Biochemist: The target is a DUF2188 domain-containing protein from Microbacteriaceae, possibly just one domain of it: MSENDVTTRSNRGQWENAVEGRPELSASFSSKQEAVDQGRATADELGSEHIVEDAEPTGAVTDED

The starting antibody, numbered sequentially along each chain, is: VH: QVQLVQSGAEVKKPGSSVKVSCKASGGSYYDPTFSWVRQAPGQGLEWMGWINEFNGKANYAQKFQGRVIITADESSNTAYMELNSLKSEDTAVYYCAKELIVVDGPIIRVLSAVFGIWGQGTMVTVSS VL: DIVLTQTPLSLPVSLGDQASISCRSSQSLVASNGNTSLHWYLQKPGQSPKLLIYKVSNRLSGVPDRFSGSGSGTDFTLKISRVEAEDLGVYFCSQGVNPSQITFGAGTKLELK

This is the structural model for those sequences.
């Protein structure tokens, strides 16, 4: 069960945030950065994980698996 | 790798205010959130609040509601914690922290309320 | 608020001993996404806390495999199979089921006899 987890992903030239179990909270953006920032904000509000599907990750990370 | 660098130690009188800064460097692309945690000498950890620098929204622990103001400047990737009406019991090390980011190939997970990176701490001493 | 009770508060050991630290919560730590929001930090003297284990049992990269976390519901344990000098310090459990109500245990000091 991953309810309330937020996934940011690319879809046909757009970036979308999908919220598991909460389709009314879904949103799309033309900017990757805007989608990532808003996705994180939504996950923070819900107390959930933010998952970003990013084929070419950029920036610093704190752990890798 | 993200690094958090905090402003220097402060000595304050009772009744005054302190404002501590925390600058994230090395990129914080996936996590715009800063948390503040303090630790009195010889004591445990006490969460104070967090801010999302993207939207400026802050949440505060009930104990600090009304005395703490957490703000952020997105353009400089810097968060601030201001504590007002200082008392001697506010003497503590103040830490900023950011959430854990786990990378698994093309999948990046940012975990809520799990602090993967901590600043070096800022000692605030309140004495008359 | 969710209260985390750590026992013992002080744990004297000899190097090479097994150490076991308990964290008990006042209520369930299962978050809305089904994850158990229980994490472990180590703070060495004069240093910032460092994350060791997240979500009960997941070791951060670089944390030695002599550290293991376990538990479910309200009862959680951190074990060190063979204590080394670098493991000395204060261990804290934490929870963040509600991200506006993050709390820490009082800490367990792992120290030499």
């Amino acid at each position: 069960m991953s309810e309330n987890d937020v996934t940011t992903r690319s879809n046909r030239g757009q970036w979308e945030n999908a919220v598991e179990g909460r389709p009314e909270l879904s949103a799309s953006f033309s900017s990757k950065q805007e989608a990532v920032d808003q996705g994180r904000a939504t996950a923070d509000e819900l107390g959930s994980e933010h998952i970003v599907e990013d084929a070419e990750p950029t920036g610093a990370v704190t752990d890798e698996d | 790798q993200v690094q958090l660098v905090q402003s220097g130690a402060e000595v304050k009188k009772p009744g005054s205010s302190v404002k501590v800064s925390c600058k994230a460097s090395g990129g914080s692309y996936y996590d715009p959130t800063f948390s503040w945690v303090r630790q009195a000498p010889g004591q445990g950890l006490e969460w104070m609040g967090w801010i999302n620098e993207f939207n400026g929204k802050a949440n505060y622990a009930q104990k600090f509601q009304g005395r703490v103001i957490i703000t952020a400047d997105e353009s400089s990737n810097t968060a601030y914690m201001e504590l007002n009406s200082l008392k001697s019991e506010d003497t503590a090390v103040y830490y900023c922290a950011k959430e854990l980011i786990v990378v698994d190939g093309p999948i990046i997970r940012v975990l809520s309320a799990v602090f993967g990176i901590w600043g070096q701490g800022t000692m605030v001493t309140v004495s008359s | 608020d969710i209260v985390l009770t750590q026992t013992p508060l002080s744990l004297p050991v000899s190097l090479g001993d097994q150490a076991s630290i308990s964290c008990r919560s006042s209520q369930s730590l299962v978050a809305s996404n089904g994850n158990t929001s229980l994490h472990w930090y180590l703070q060495k003297p004069g240093q910032s806390p460092k994350l060791l284990i997240y979500k009960v049992s997941n070791r951060l990269s670089g944390v030695p495999d002599r550290f293991s976390g376990s538990g479910s519901g309200t009862d959680f344990t951190l074990k060190i199979s063979r204590v080394e000098a670098e493991d000395l310090g204060v261990y804290f459990c934490s929870q963040g089921v509600n991200p506006s109500q993050i709390t820490f245990g009082a800490g367990t000091k792992l120290e030499l006899k």

Structural biologist: Every structure and every change in binding here comes from prediction rather than measurement.

Biochemist: What do light N35K and K55R do?

Structural biologist: They are predicted to be neutral. Light 35 trades its hydrogen bond to target E49 for a salt bridge, and R55 keeps the lysine's bridge to the same glutamate. The extra positive charge brings no net gain, so the starting design remains the parent sequence.

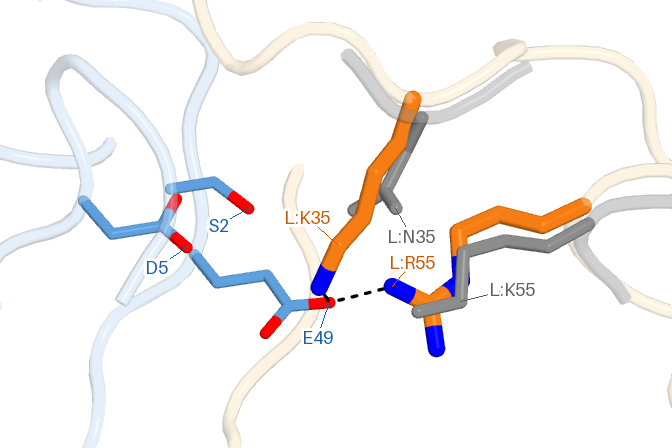
Light N35K and K55R near target E49, with old side chains gray, new ones orange and target residues blue. Throughout, dashed lines are the polar contacts of just the one model drawn; the text follows the consensus of the predictions, so the two can differ.

Biochemist: And heavy G27D with light P99S?

Structural biologist: That variant ranks about the same. Heavy 27 only grazes the target either way. Light P99 rests against target G47, whereas serine hydrogen-bonds to the backbone of target D44. Lost heavy-chain contacts with target P57, T58 and V61 may offset that bond.

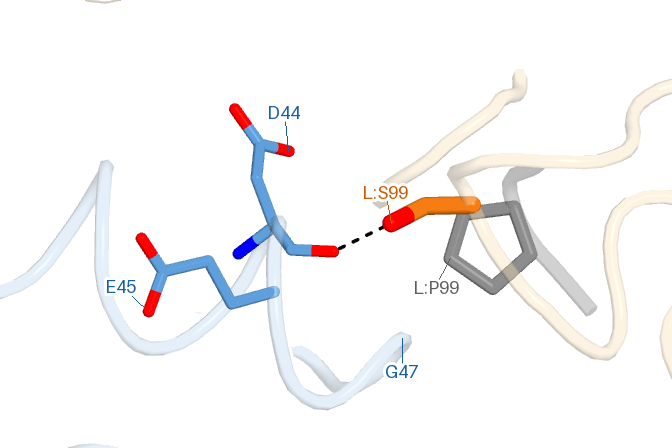
Light P99S beside target D44, E45 and G47.

Biochemist: How about heavy I117T and light S61G?

Structural biologist: The modelled interaction holds steady. Heavy 117 stops packing on target T62, and light 61 loses its backbone hydrogen bond to target D63, so both contacts seem dispensable.

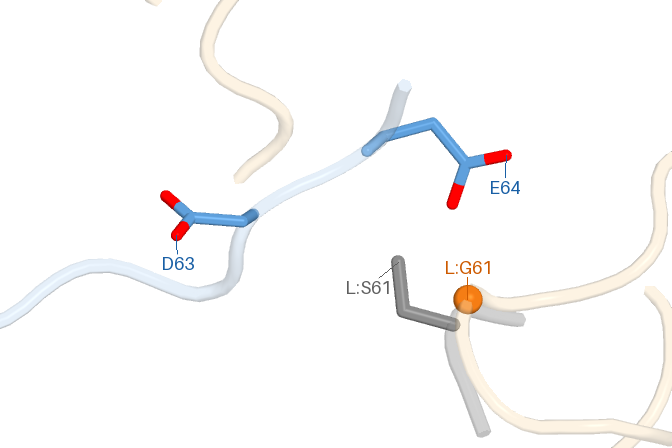
Light S61G near target D63 and E64.

Biochemist: What follows from heavy D31S and G105D?

Structural biologist: The pair is expected to reduce affinity. Neither position makes much contact before or after, but heavy Y30 loses its hydrogen bonds to target D54 and T58. The cost may be indirect, through altered loop shape.

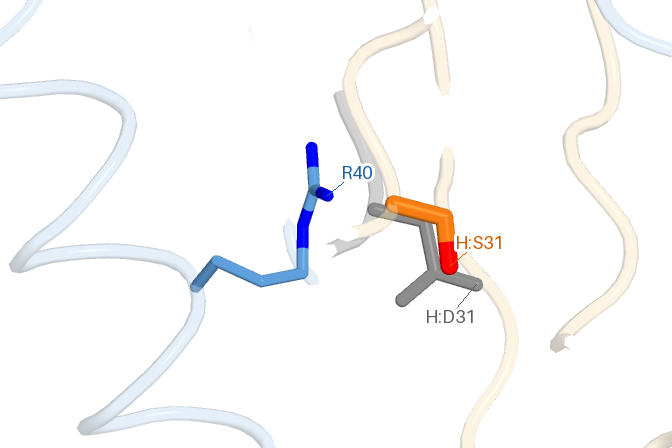
Heavy D31S near target R40.

Biochemist: Suppose we take heavy E99Q and R109L.

Structural biologist: That ranks far worse, and no reliable complex is predicted. In the parent sequence, heavy E99 forms a salt bridge with target R40, while heavy R109 bridges to target E49 and lies against I51. Removing both charges plausibly unseats CDR-H3, though their shares can't be separated.

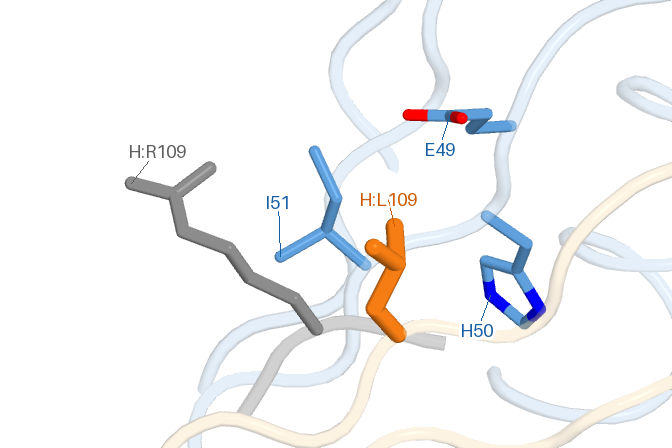
Heavy R109L with target E49, H50 and I51.

Biochemist: What about heavy F54Y and I108V?

Structural biologist: Together they are predicted to be beneficial, and they enter the parent sequence. Tyrosine lies on target D37 and Q38 as phenylalanine does. The smaller valine stops packing on target V52 but keeps their backbone pairing and its contact with target P57, which heavy V103 now also reaches. The loop may settle more snugly, but neither mutation can be credited alone.

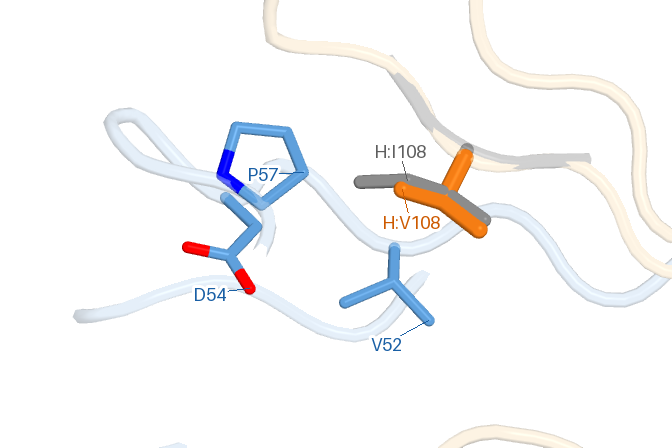
Heavy I108V among target V52, D54 and P57.

Biochemist: And heavy G26A with light N33Y?

Structural biologist: The variant is much less likely to bind, by the model. Heavy 26 gives up only a faint touch on target A60. Light N33 fits against target S2 and D5, hydrogen-bonding to D5, while tyrosine leans on E3 instead. Light S32 and N35 also lose their hydrogen bonds, suggesting that the ring displaces CDR-L1.

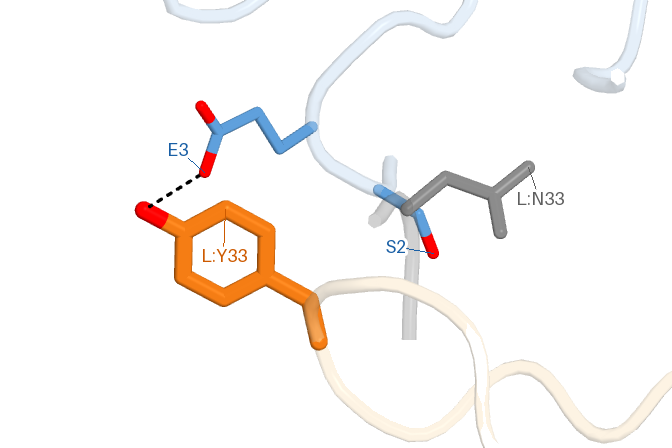
Light N33Y near target S2 and E3, with the old binder overlaid on the new pose.

Biochemist: How do heavy D104S and P106N fare?

Structural biologist: The modelled interaction gets stronger, and both are carried forward. Heavy D104 has no stable contact, but serine sits against target D65. Heavy N106 preserves the backbone bond to target D54 and adds packing on D54 and A55. Shedding a negative charge near this acidic tail may also help.

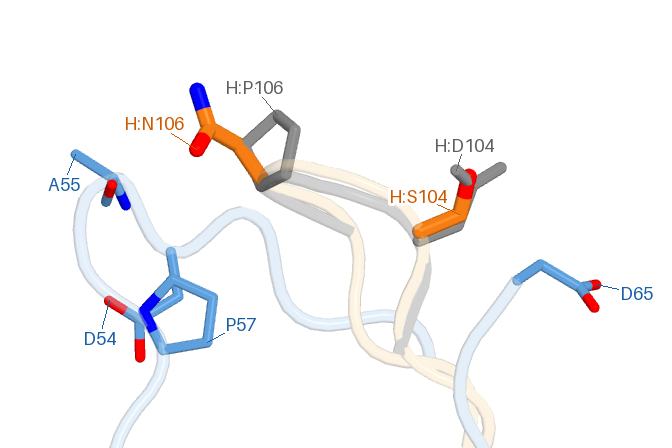
Heavy D104S and P106N with target D54, A55, P57 and D65.

Biochemist: What does heavy P32S do?

Structural biologist: It is expected to enhance affinity, and joins the parent sequence. Proline presses on target R40, whereas serine hardly reaches it. Heavy S112 now hydrogen-bonds to R40 and the backbone of target S48, so removing the ring may free the arginine for a better partner.

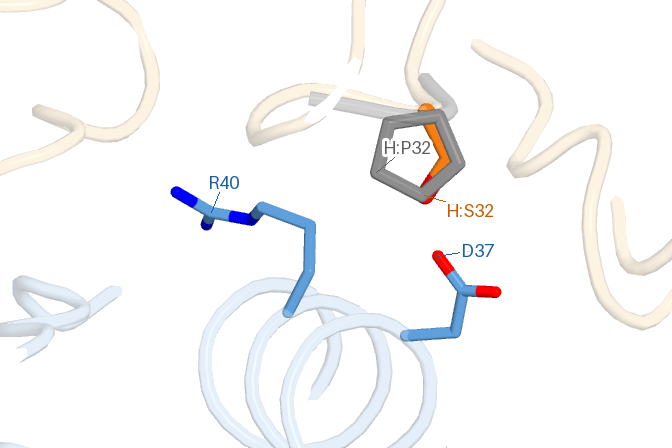
Heavy P32S near target D37 and R40.

Biochemist: And heavy N52D with light G34Y?

Structural biologist: They are predicted to be strongly deleterious. Heavy N52 rests on target A41, but aspartate brings a negative charge close to target D44, and heavy S112's hydrogen bonds vanish. Light 34 goes from brushing target M1 to packing on E3. Repulsion is a likely cause, although the tyrosine's bulk could contribute.

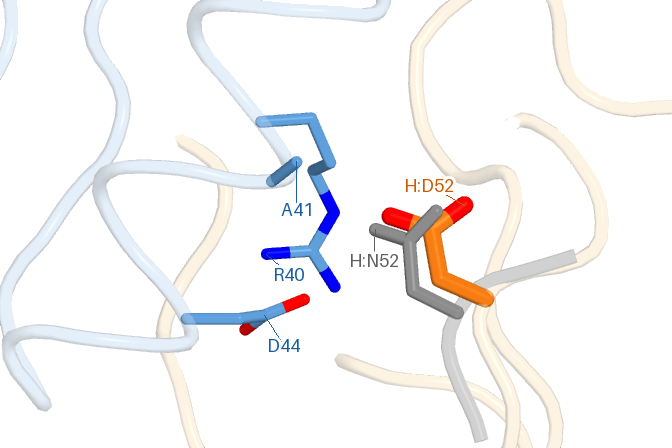
Heavy N52D beside target R40, A41 and D44.

Biochemist: What happens with heavy L100Y and light S32R?

Structural biologist: Predicted affinity is essentially unchanged. Heavy 100, previously marginal, hydrogen-bonds to target D63, and light 32 swaps a hydrogen bond with target N4 for a salt bridge with E3. Packing lost on target K32, P57 and V61 may cancel the gains.

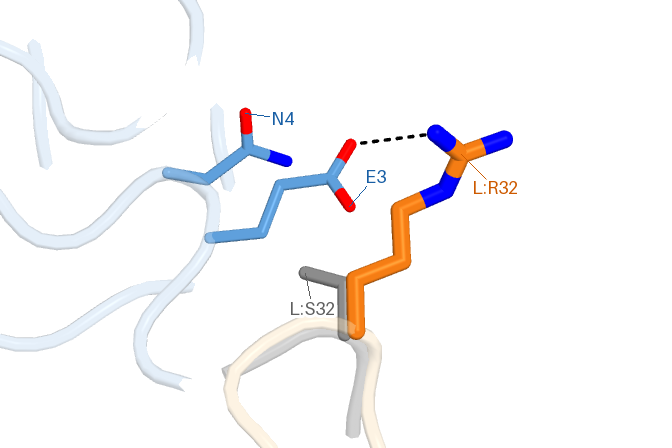
Light S32R near target E3 and N4.

Biochemist: How about heavy S112E and I117P?

Structural biologist: These rank worse. Glutamate turns the hydrogen bond with target R40 into a salt bridge, but loses the bond to target S48 and sits near the like-charged target D44. Proline loses contact with target T62; threonine does too without evident cost, so repulsion or backbone strain seems likelier.

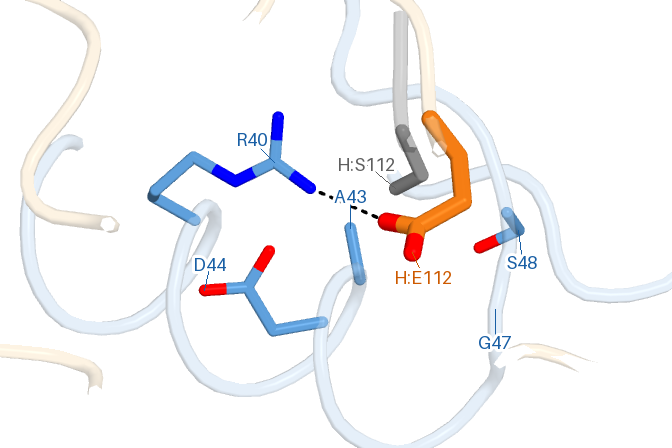
Heavy S112E among target R40, D44, G47 and S48.

Biochemist: And light G34S?

Structural biologist: It is predicted to be neutral. Glycine skims target M1, and serine hydrogen-bonds to its backbone. A bond to a chain end, which is often mobile, may be worth little.

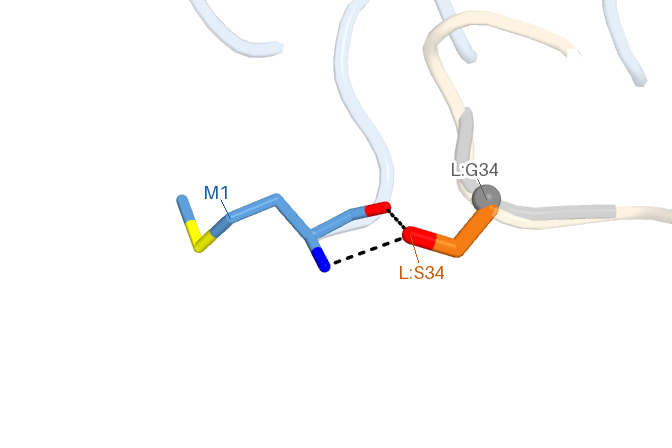
Light G34S beside target M1.

Biochemist: What of heavy E99R and light N33G?

Structural biologist: The modelled interaction gets far weaker. Arginine forms a salt bridge with target D44, but faces the positive target R40, the glutamate's former partner. Glycine bonds to target S2 through its backbone, while forfeiting the asparagine's hold on target E3 and D5. Either loss could be responsible.

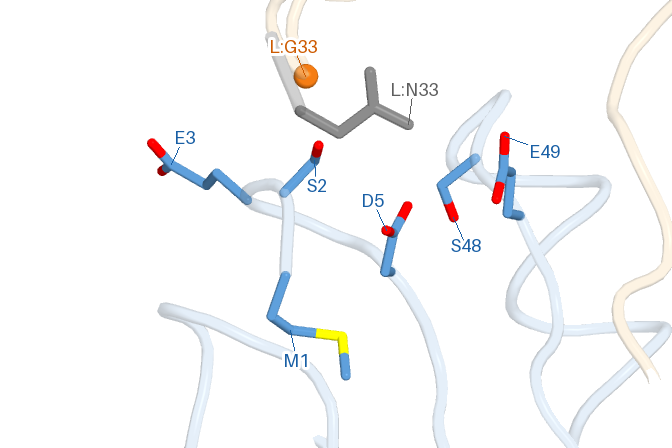
Light N33G near target S2, E3 and D5.

Biochemist: And heavy Y54R with light P99E?

Structural biologist: By the model, binding becomes much less likely. Arginine gains a salt bridge with target D37 but leaves Q38. Light 99 comes off target G47 and brings an acid toward target D44, while heavy T33 and N52 lose their packing on that helix. Serine is tolerated at light 99, so the glutamate's charge or size may hurt, as may losing the heavy-chain ring.

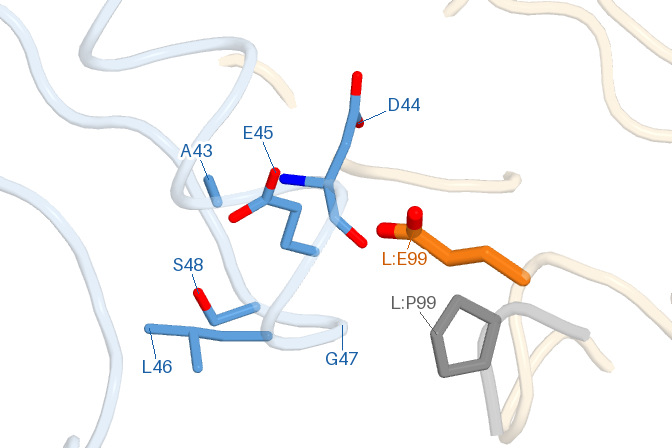
Light P99E near target D44, E45 and G47.

Biochemist: What does heavy Y29E change?

Structural biologist: It ranks level with the parent sequence. The ring's packing on target K32 and Q33 gives way to a salt bridge with K32 and hydrogen bonds to Q33 and T58. The nearby negative charge of target D54 may offset these.

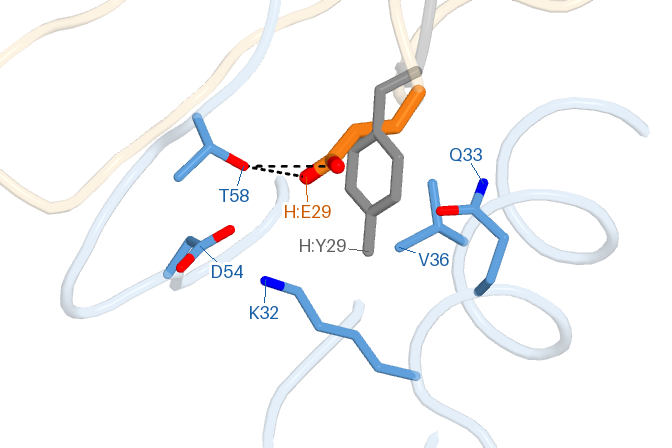
Heavy Y29E among target K32, Q33, D54 and T58.

Biochemist: And heavy Y29Q with R109N?

Structural biologist: They are expected to reduce affinity. Glutamine replaces the ring's packing with hydrogen bonds to target Q33 and T58. Asparagine loses the salt bridge to target E49 and most contact with I51. Since heavy 29 tolerates glutamate, the missing arginine is the likelier cause.

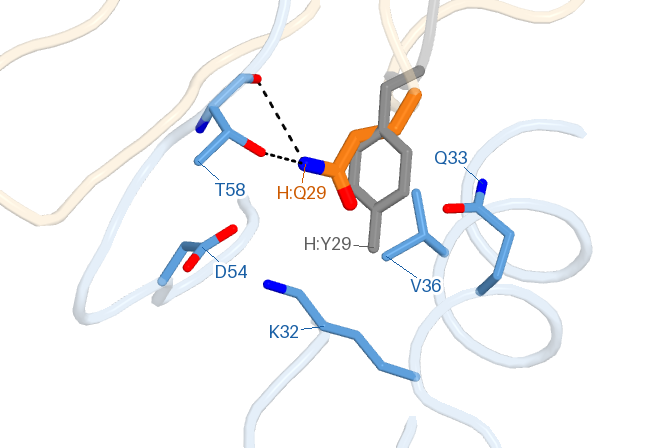
Heavy Y29Q among target K32, Q33, D54 and T58.

Biochemist: Which design is best overall?

Structural biologist: The one with heavy P32S, F54Y, D104S, P106N and I108V. It ranks far better than the start, with a confidently predicted interface: VH: QVQLVQSGAEVKKPGSSVKVSCKASGGSYYDSTFSWVRQAPGQGLEWMGWINEYNGKANYAQKFQGRVIITADESSNTAYMELNSLKSEDTAVYYCAKELIVVSGNIVRVLSAVFGIWGQGTMVTVSS VL: DIVLTQTPLSLPVSLGDQASISCRSSQSLVASNGNTSLHWYLQKPGQSPKLLIYKVSNRLSGVPDRFSGSGSGTDFTLKISRVEAEDLGVYFCSQGVNPSQITFGAGTKLELK

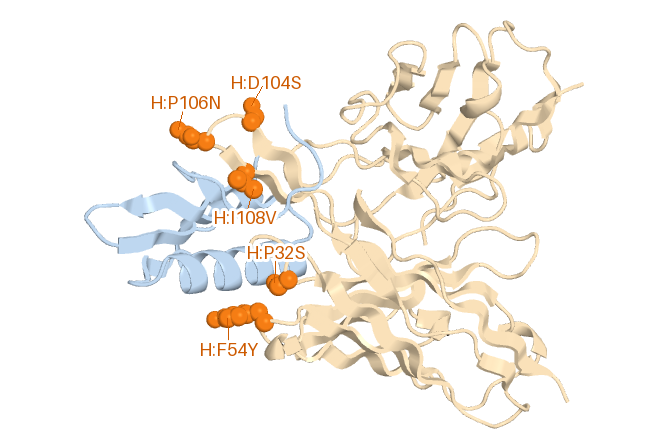
The final complex, target pale blue and binder pale orange, with mutated side chains as orange spheres.

Biochemist: So what does this target want from a binder?

Structural biologist: The predictions favor a CDR-H3 that pairs backbone to backbone with the target: heavy V110, V108 and N106 with target H50, V52 and D54, and heavy I101 and V103 with target D63 and D65. They favor an acid at heavy 99 for target R40, arginine at heavy 109 for target E49, and serines at heavy 32 and 112 around R40. An aromatic ring at heavy 54 suits target D37 and Q38, asparagine at light 33 suits target D5, and an uncharged heavy 104 suits the acidic tail.

They disfavor new acids near target D44, at heavy 52, heavy 112 or light 99, and bulky rings at light 33 or 34. Most of these preferences are inferred from paired mutations and remain tentative. Extra salt bridges or hydrogen bonds at the rim bring little predicted gain.